Mutating a nanobody against the flagellar protein FlgN

Our target is the flagellar protein FlgN from Anaerosalibacter massiliensis: MVTFKEELMRILEKQLDLLINLDRVVVEKTELIIDNDVDRLNEMITKEERLIDKIASLELEREHLLDSWGITKEMPLSTIISEMPGEKKDIEILREKLCNILISIDEKNKTNNFLIKDSLEWIEFNLNLMTNATTPYIYGNENKKTSSKNNFFDRQV

Our starting nanobody, numbered like the target straight along its chain, is: QVQLQESGGGLVQAGGSLRLSCAASGSTSGITLMGWYRQAPGKQRELLASIFKSGVTSYADSVKDRFTISRDNAKNTVYLQINSLKPEDTAVYYCNSGAADEGDELHPYWGQGTQVTVSS

Folding the sequences together gives this model.
Amino acid sequence: MVTFKEELMRILEKQLDLLINLDRVVVEKTELIIDNDVDRLNEMITKEERLIDKIASLELEREHLLDSWGITKEMPLSTIISEMPGEKKDIEILREKLCNILISIDEKNKTNNFLIKDSLEWIEFNLNLMTNATTPYIYGNENKKTSSKNNFFDRQV
Amino acid sequence: QVQLQESGGGLVQAGGSLRLSCAASGSTSGITLMGWYRQAPGKQRELLASIFKSGVTSYADSVKDRFTISRDNAKNTVYLQINSLKPEDTAVYYCNSGAADEGDELHPYWGQGTQVTVSS
């Protein structure tokens, strides 16, 4: 019989693995933005989106697990852990690892957003020199999409 | 084993209030968590509120301003106060409990439900 703690840890461990991969993807994006390598940047954005979708699917699994045990999805993970019976050290370590990787991703994502903004300003400047300026629509969509999905990275982990 | 019995449902006019009760019996010493769900016709069951033995509560965003969960540990009873009722609150309301066994394993238990009907 699989316990609530065992199932919760299984889901969180899978999320951690995907978040570690996402952290690496975000680092690779930074290099591609600096190198202005649009083709490889687009490939990396696609990889990032697939990882985010997998993480979102696991978050839905976690929500369904919590729901089956009468825990609302709004309950912070730290509160869930403190209310558990039995030994808690292993799941607390996992929570800390999740918090640390989320902070790391957030910091690197802010860097990437800054670098993308500089690139858009450079493109706009050059388009204005051509005397028929248009706003590049493609460049901003990832940041808006990421902002929409940042609700998954609830600060209360 | 834990047995849960809901009561307090019924017919109420929109804008009214009800207080639902869920009494636990059986091996109740291991009860750590109690909560309320509802299921409207043709819809999936929805978690509304939960309360730990410690008194820590959580609410679904859809109901947090209108519903209040409380518990009386001496009576092994959890209550759901439902205010400002709307026709869309019409559903069967279920009590759920998480209870730890002697091995500290949590097990879920369900009541049979109580009907709440809100007339417009």

All the structures and binding effects we will see are computed, and none has been measured.

1. We begin with S58T, in the binder's CDR2. The serine hydrogen-bonds to the target's T72 and lies against both T72 and M75. One would expect this variant to bind more weakly than the starting sequence. The model cannot place it on the target with confidence, so there are no new contacts to read. Threonine keeps the hydroxyl, which suggests that its extra methyl group or its backbone preferences are the difficulty. The starting sequence remains the parent sequence, the one we mutate and compare against.

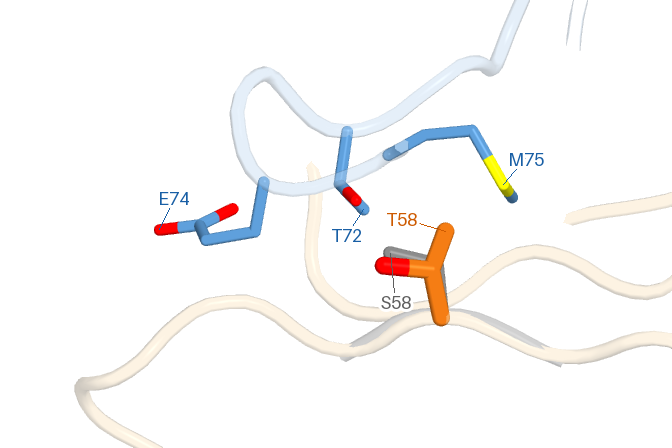
S58T laid onto the earlier pose near the target's T72, E74 and M75, with the old side chain gray, the new one orange and target residues blue. Each close-up shows one of several predicted models, with close polar atoms joined by dashes; the description keeps to bonds found in a majority of the models.

2. Next comes P108A in CDR3, where the proline rests on the target's W69. The predicted outcome is a loss of binding, and the complex has no reliable pose. Proline both stiffens a loop and offers a ring to lay against tryptophan, and alanine may fall short on either count. We keep the proline.

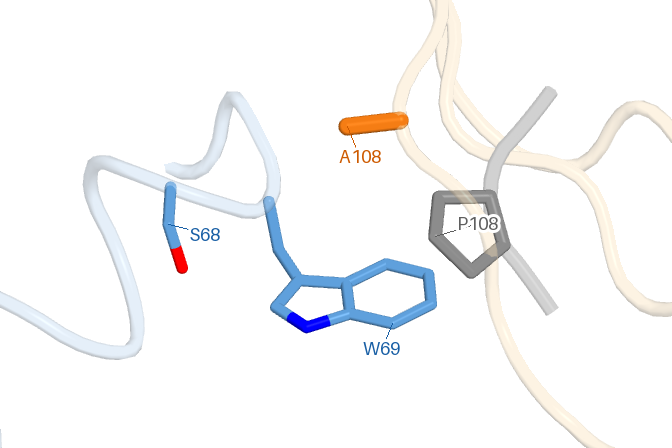
P108A beside the target's S68 and W69.

3. We return to the binder's S58, with its hydrogen bond to the target's T72 and its contact with M75, and try S58G. Introduced into this binder, the mutation is a predicted improvement. Glycine only grazes those two residues, so the hydrogen bond is evidently dispensable. With threonine worse than serine and glycine better, the position seems to favor less bulk or a freer backbone. This design becomes the parent sequence.

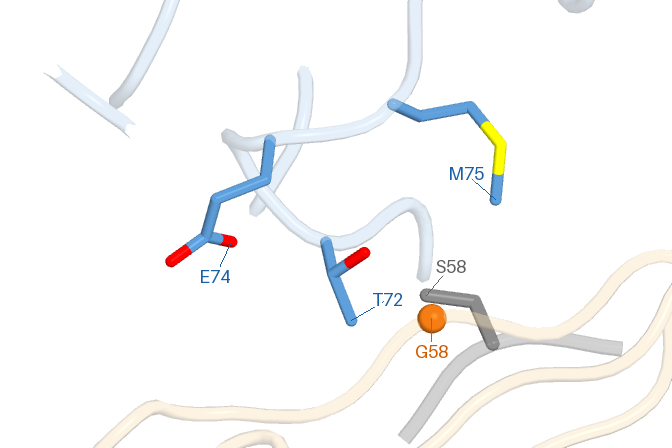
S58G near the target's T72, E74 and M75.

4. Now consider F52I in CDR2. The phenylalanine lies against the target's M75 and E83. With this mutation, the binder is predicted to bind much less readily, and its placement becomes uncertain. Isoleucine is also hydrophobic, but it is shorter and branches near the backbone, so it probably cannot cover the same surface as a flat ring. The parent sequence stands.

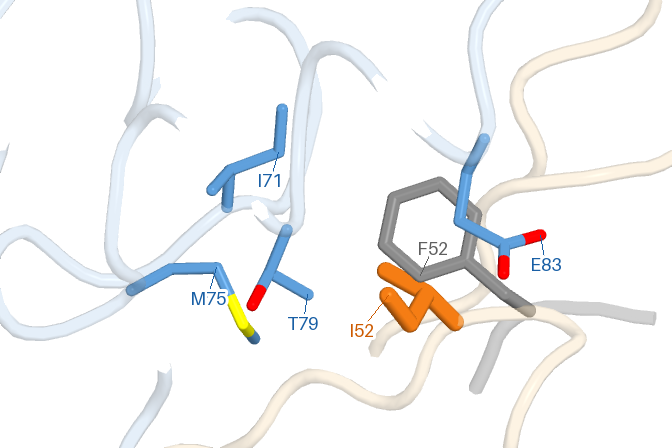
F52I among the target's I71, M75, T79 and E83.

5. G98L takes us to a CDR3 glycine that has no consistent contact with the target. We would expect this variant to bind more tightly than the parent sequence. The leucine settles against the target's W69 and I71, plausibly covering hydrophobic surface that glycine leaves unused. Other contacts shift too. The binder's S50 gains a hydrogen bond to the backbone of the target's T72, and the target's E74 gains a hydrogen bond from the binder's Y59 backbone and a salt bridge with its K64. Meanwhile, the binder's V56 leaves the target's M75. We carry G98L forward.

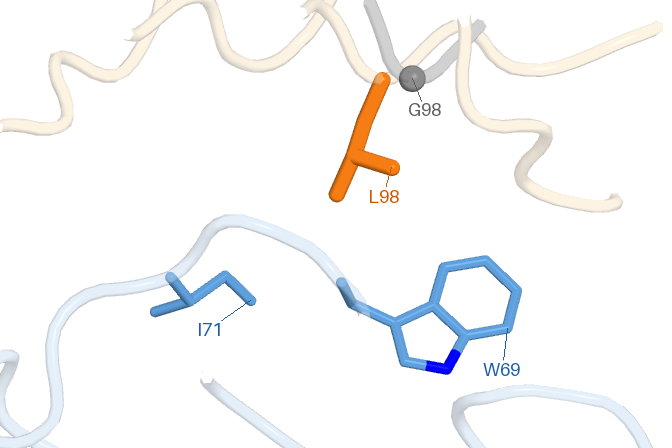
G98L with the target's W69 and I71.

6. L98W replaces that same leucine, which sits against the target's W69 and I71. The computed outcome is a large loss of binding. The new tryptophan touches W69 and hydrogen-bonds to its backbone, but the contact with I71 is gone. The rigid double ring is probably too large to sit where leucine does, and the added hydrogen bond does not compensate. Leucine stays.

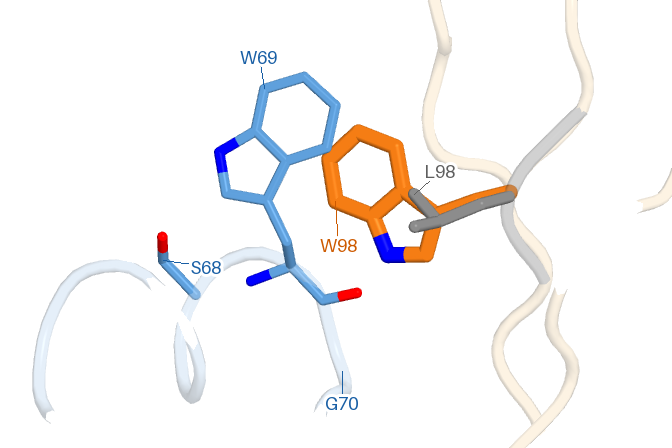
L98W near the target's S68, W69 and G70, with the old binder laid onto the new pose.

7. In CDR1 we try T32H, at a threonine that just brushes the target's E83. In this binder, the mutation is a predicted setback. Histidine does hydrogen-bond to the E83 backbone and reach the target's P85. However, the binder's S50 and Y59 lose their hydrogen bonds to the target's T72 and E74, and its F52 loses touch with the target's T79. The larger residue may make its local contacts at the cost of shifting CDR2. We keep the threonine.

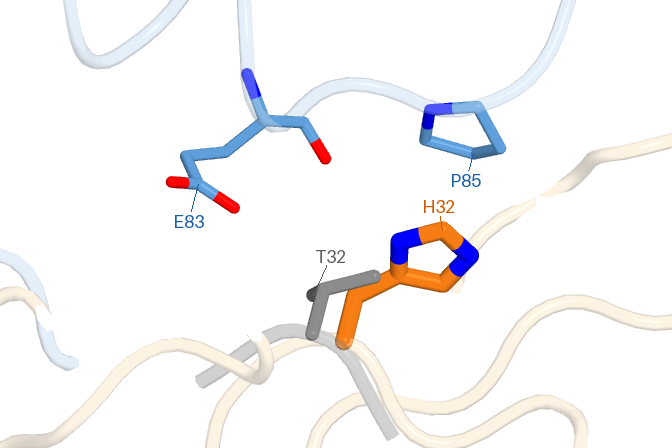
T32H beside the target's E83 and P85.

8. Here we have two CDR2 mutations, S50D+T57K. The serine hydrogen-bonds to the backbone of the target's G70 and T72, while the threonine only skims the target's M75. With the pair in place, the binder is predicted to bind more readily. The aspartate lies against the target's I71 and T72 and hydrogen-bonds to both the backbone and the side chain of T72. The lysine makes only glancing contact with the target's E74 and M75. Elsewhere, the binder's V56 regains M75, its D61 no longer sits close to the like-charged E74, and its L33 loses G70. A carboxylate suits the backbone NH and hydroxyl of a threonine, and a positive charge may be welcome near E74, but we cannot divide the credit. Both mutations enter the parent sequence.

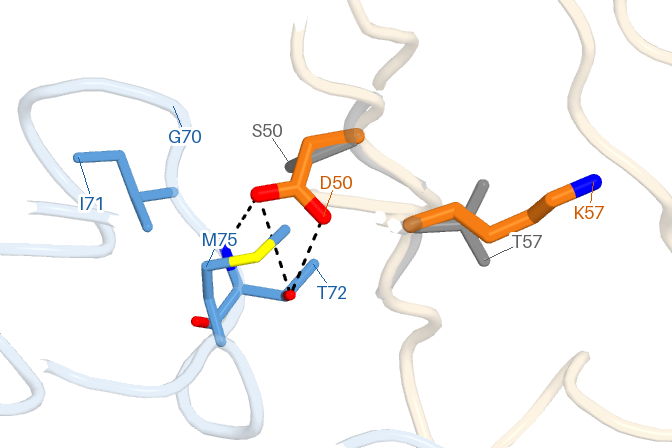
S50D+T57K near the target's G70, I71, T72 and M75, with the old binder laid onto the new pose.

9. F52L changes the binder's phenylalanine, which by now touches the target's M75, T79, I80 and E83. One would expect this variant to bind far more weakly than the parent sequence. Leucine keeps the other contacts but misses I80. The binder's P108 also loses the target's W69, and its D61 is again near the target's negative E74. As with isoleucine, hydrophobicity alone seems insufficient without the ring's reach and shape. Phenylalanine stays.

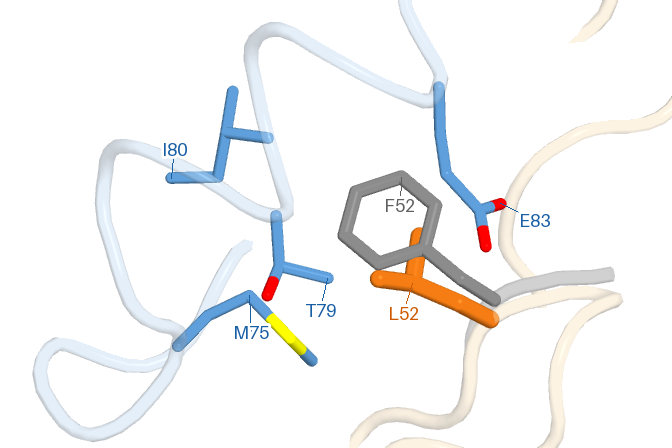
F52L among the target's M75, T79, I80 and E83.

10. F52E+Y59L combines two CDR2 mutations. The phenylalanine occupies that same patch from the target's M75 to E83, and the tyrosine hydrogen-bonds through its backbone to the target's E74. The predicted result is a large loss of binding, with no trustworthy pose. Glutamate would put a negative charge against nonpolar residues and next to E83, which is a plausible cause, although Y59L may contribute as well. Neither mutation is kept.

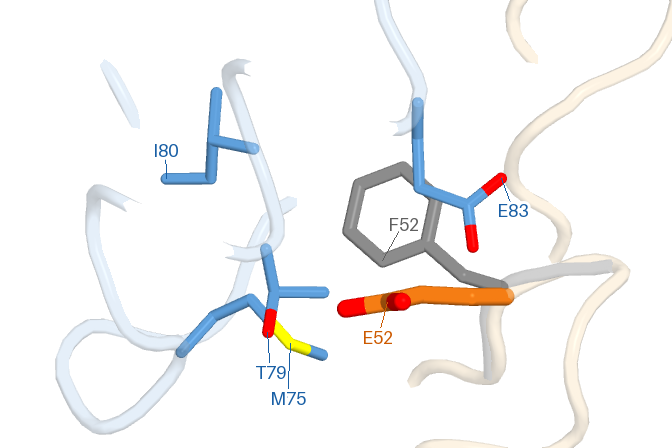
F52E laid onto the earlier pose, with the target's M75, T79, I80 and E83.

11. Now take Y59R+N96W. The binder's Y59 has its backbone bond to the target's E74, and N96, in CDR3, scarcely meets the target's G70. Introduced together, these mutations are a predicted setback. Arginine preserves the backbone bond but forms no salt bridge. Tryptophan lies against the target's W69 and G70, and the binder's framework Y37 gains hydrogen bonds to the backbone of the target's D67 and G70. In exchange, the binder's L98 loses the target's I71 and its P108 loses W69. The tryptophan may be displacing useful CDR3 contacts, but this design cannot separate the two mutations. The parent sequence is unchanged.

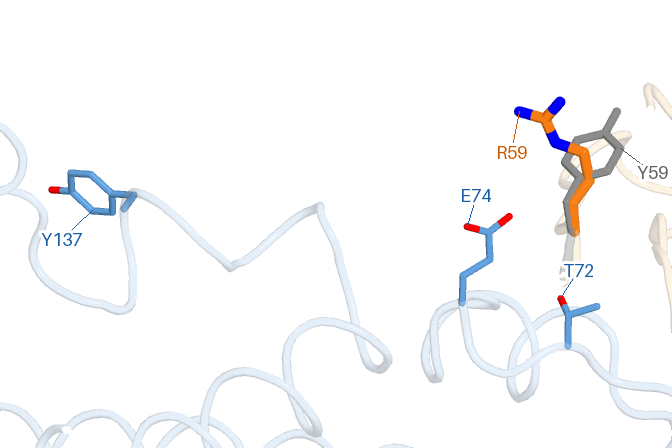
Y59R with the target's T72, E74 and Y137.

12. T32N revisits CDR1, where the threonine now hydrogen-bonds to both the backbone and the side chain of the target's E83. So mutated, the binder is expected to bind less readily. Asparagine keeps only the backbone bond. The binder's S54 also loses its backbone bond to E83, its F52 loses the target's I80, and its P108 loses the target's W69. Threonine's short reach probably places a hydroxyl in a way the longer amide cannot match. We stay with threonine.

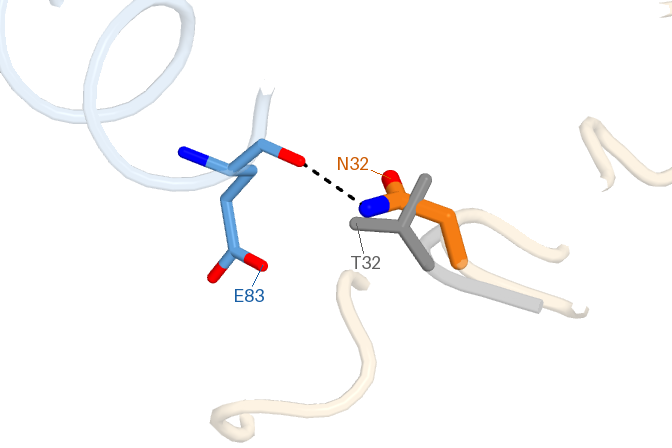
T32N beside the target's E83.

13. L98Y alters the CDR3 leucine that lies against the target's W69 and I71. We would expect much weaker binding than with the parent sequence. The model finds no dependable arrangement for this complex. Taken with the glycine and tryptophan results, this suggests a site that rewards a medium aliphatic side chain and accommodates large aromatic ones poorly. Leucine is retained.

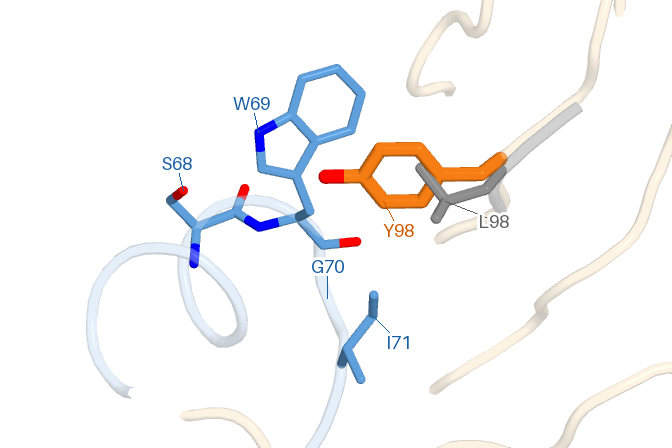
L98Y laid onto the earlier pose, with the target's S68, W69, G70 and I71.

14. T32N+D104F pairs a CDR1 mutation with one in CDR3. The threonine has its hydrogen bonds to the target's E83, and the aspartate rests on the target's P85 and G86. The predicted outcome is a large loss of binding, and the pose is unresolved. T32N alone already costs something, but less, so phenylalanine appears to add to the damage, perhaps by crowding this target loop. We have not seen D104F on its own, and we keep neither mutation.

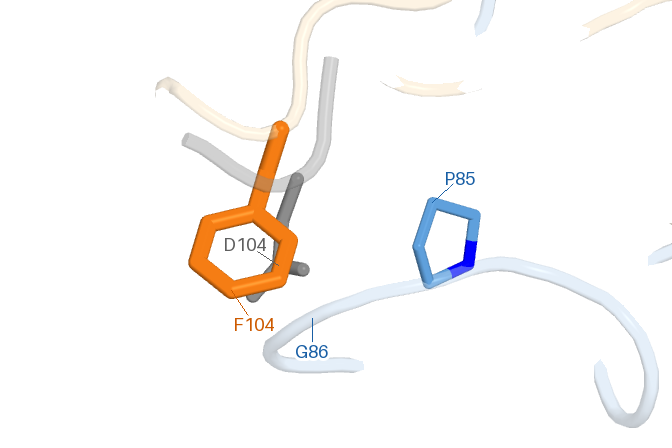
D104F laid onto the earlier pose, with the target's P85 and G86.

15. V56W changes a CDR2 valine that touches the target's M75 and T79. This mutation is a predicted setback for binding. Tryptophan keeps T79 but gives up M75, so the larger side chain probably cannot tuck in where valine does. The parent sequence keeps its valine.

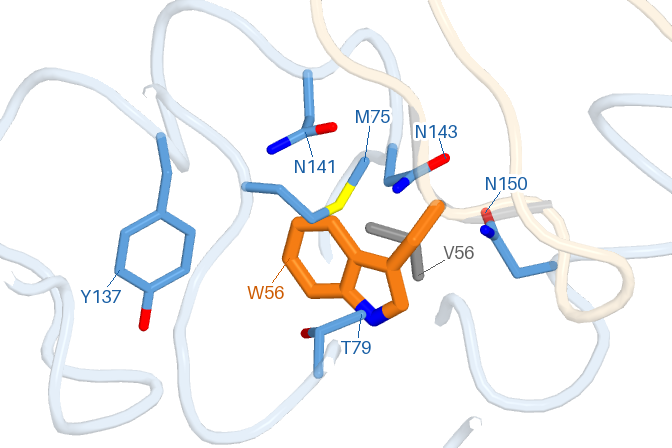
V56W with the target's M75 and T79 among the residues drawn, and the old binder laid onto the new pose.

16. T32G acts on the binder's threonine that bonds to the backbone and side chain of the target's E83. Carrying this mutation, the binder is predicted to bind far less readily, and we cannot say where it sits. Glycine removes the hydroxyl and may loosen CDR1. Since histidine and asparagine also fare worse, the position seems to need a side chain that is both compact and polar. Threonine stays.

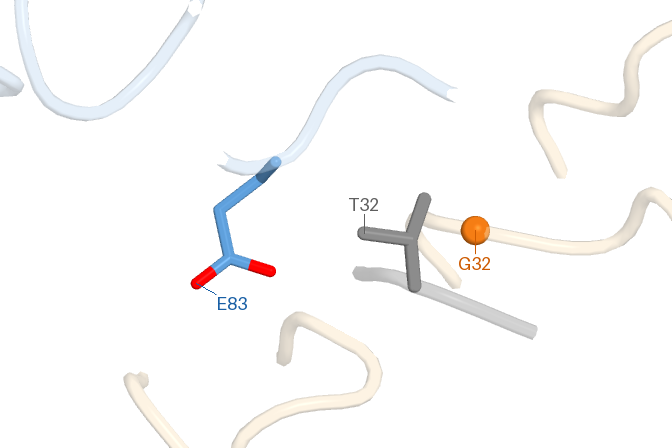
T32G beside the target's E83.

The best design overall is therefore design 8, which carries S50D+T57K+S58G+G98L. It is predicted to bind far better than the starting sequence, and its interface is modelled with confidence.

Its sequence is: QVQLQESGGGLVQAGGSLRLSCAASGSTSGITLMGWYRQAPGKQRELLADIFKSGVKGYADSVKDRFTISRDNAKNTVYLQINSLKPEDTAVYYCNSLAADEGDELHPYWGQGTQVTVSS

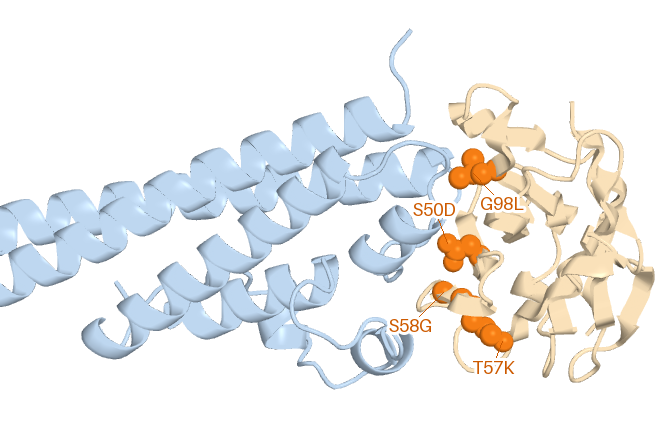
The whole final complex, with the target pale blue, the binder pale orange and the side chains that differ from the start as orange spheres.

So what does this target want? The predictions favor a binder that covers its surface from W69 to G86 with closely fitted side chains. For hydrophobic contact, they favor phenylalanine at binder position 52 against the target's M75, T79, I80 and E83, with a compact valine at 56 alongside. They favor leucine at binder position 98 against the target's W69 and I71, and proline at 108 against W69.

Among polar contacts, they favor threonine at binder position 32, which joins the binder's S54 in bonding to the target's E83. Aspartate at binder position 50, facing the target's T72, is favored together with lysine at 57, though only as a pair. The target's E74 is met by the binder's K64 and Y59 backbone, and binder position 58 does best as glycine.

The predictions argue against large aromatics at binder positions 56 and 98, against giving up the rings at 52 and 108, against threonine at 58, and against histidine, asparagine or glycine at 32. They also warn us that a new contact can be a poor trade when established ones are lost elsewhere.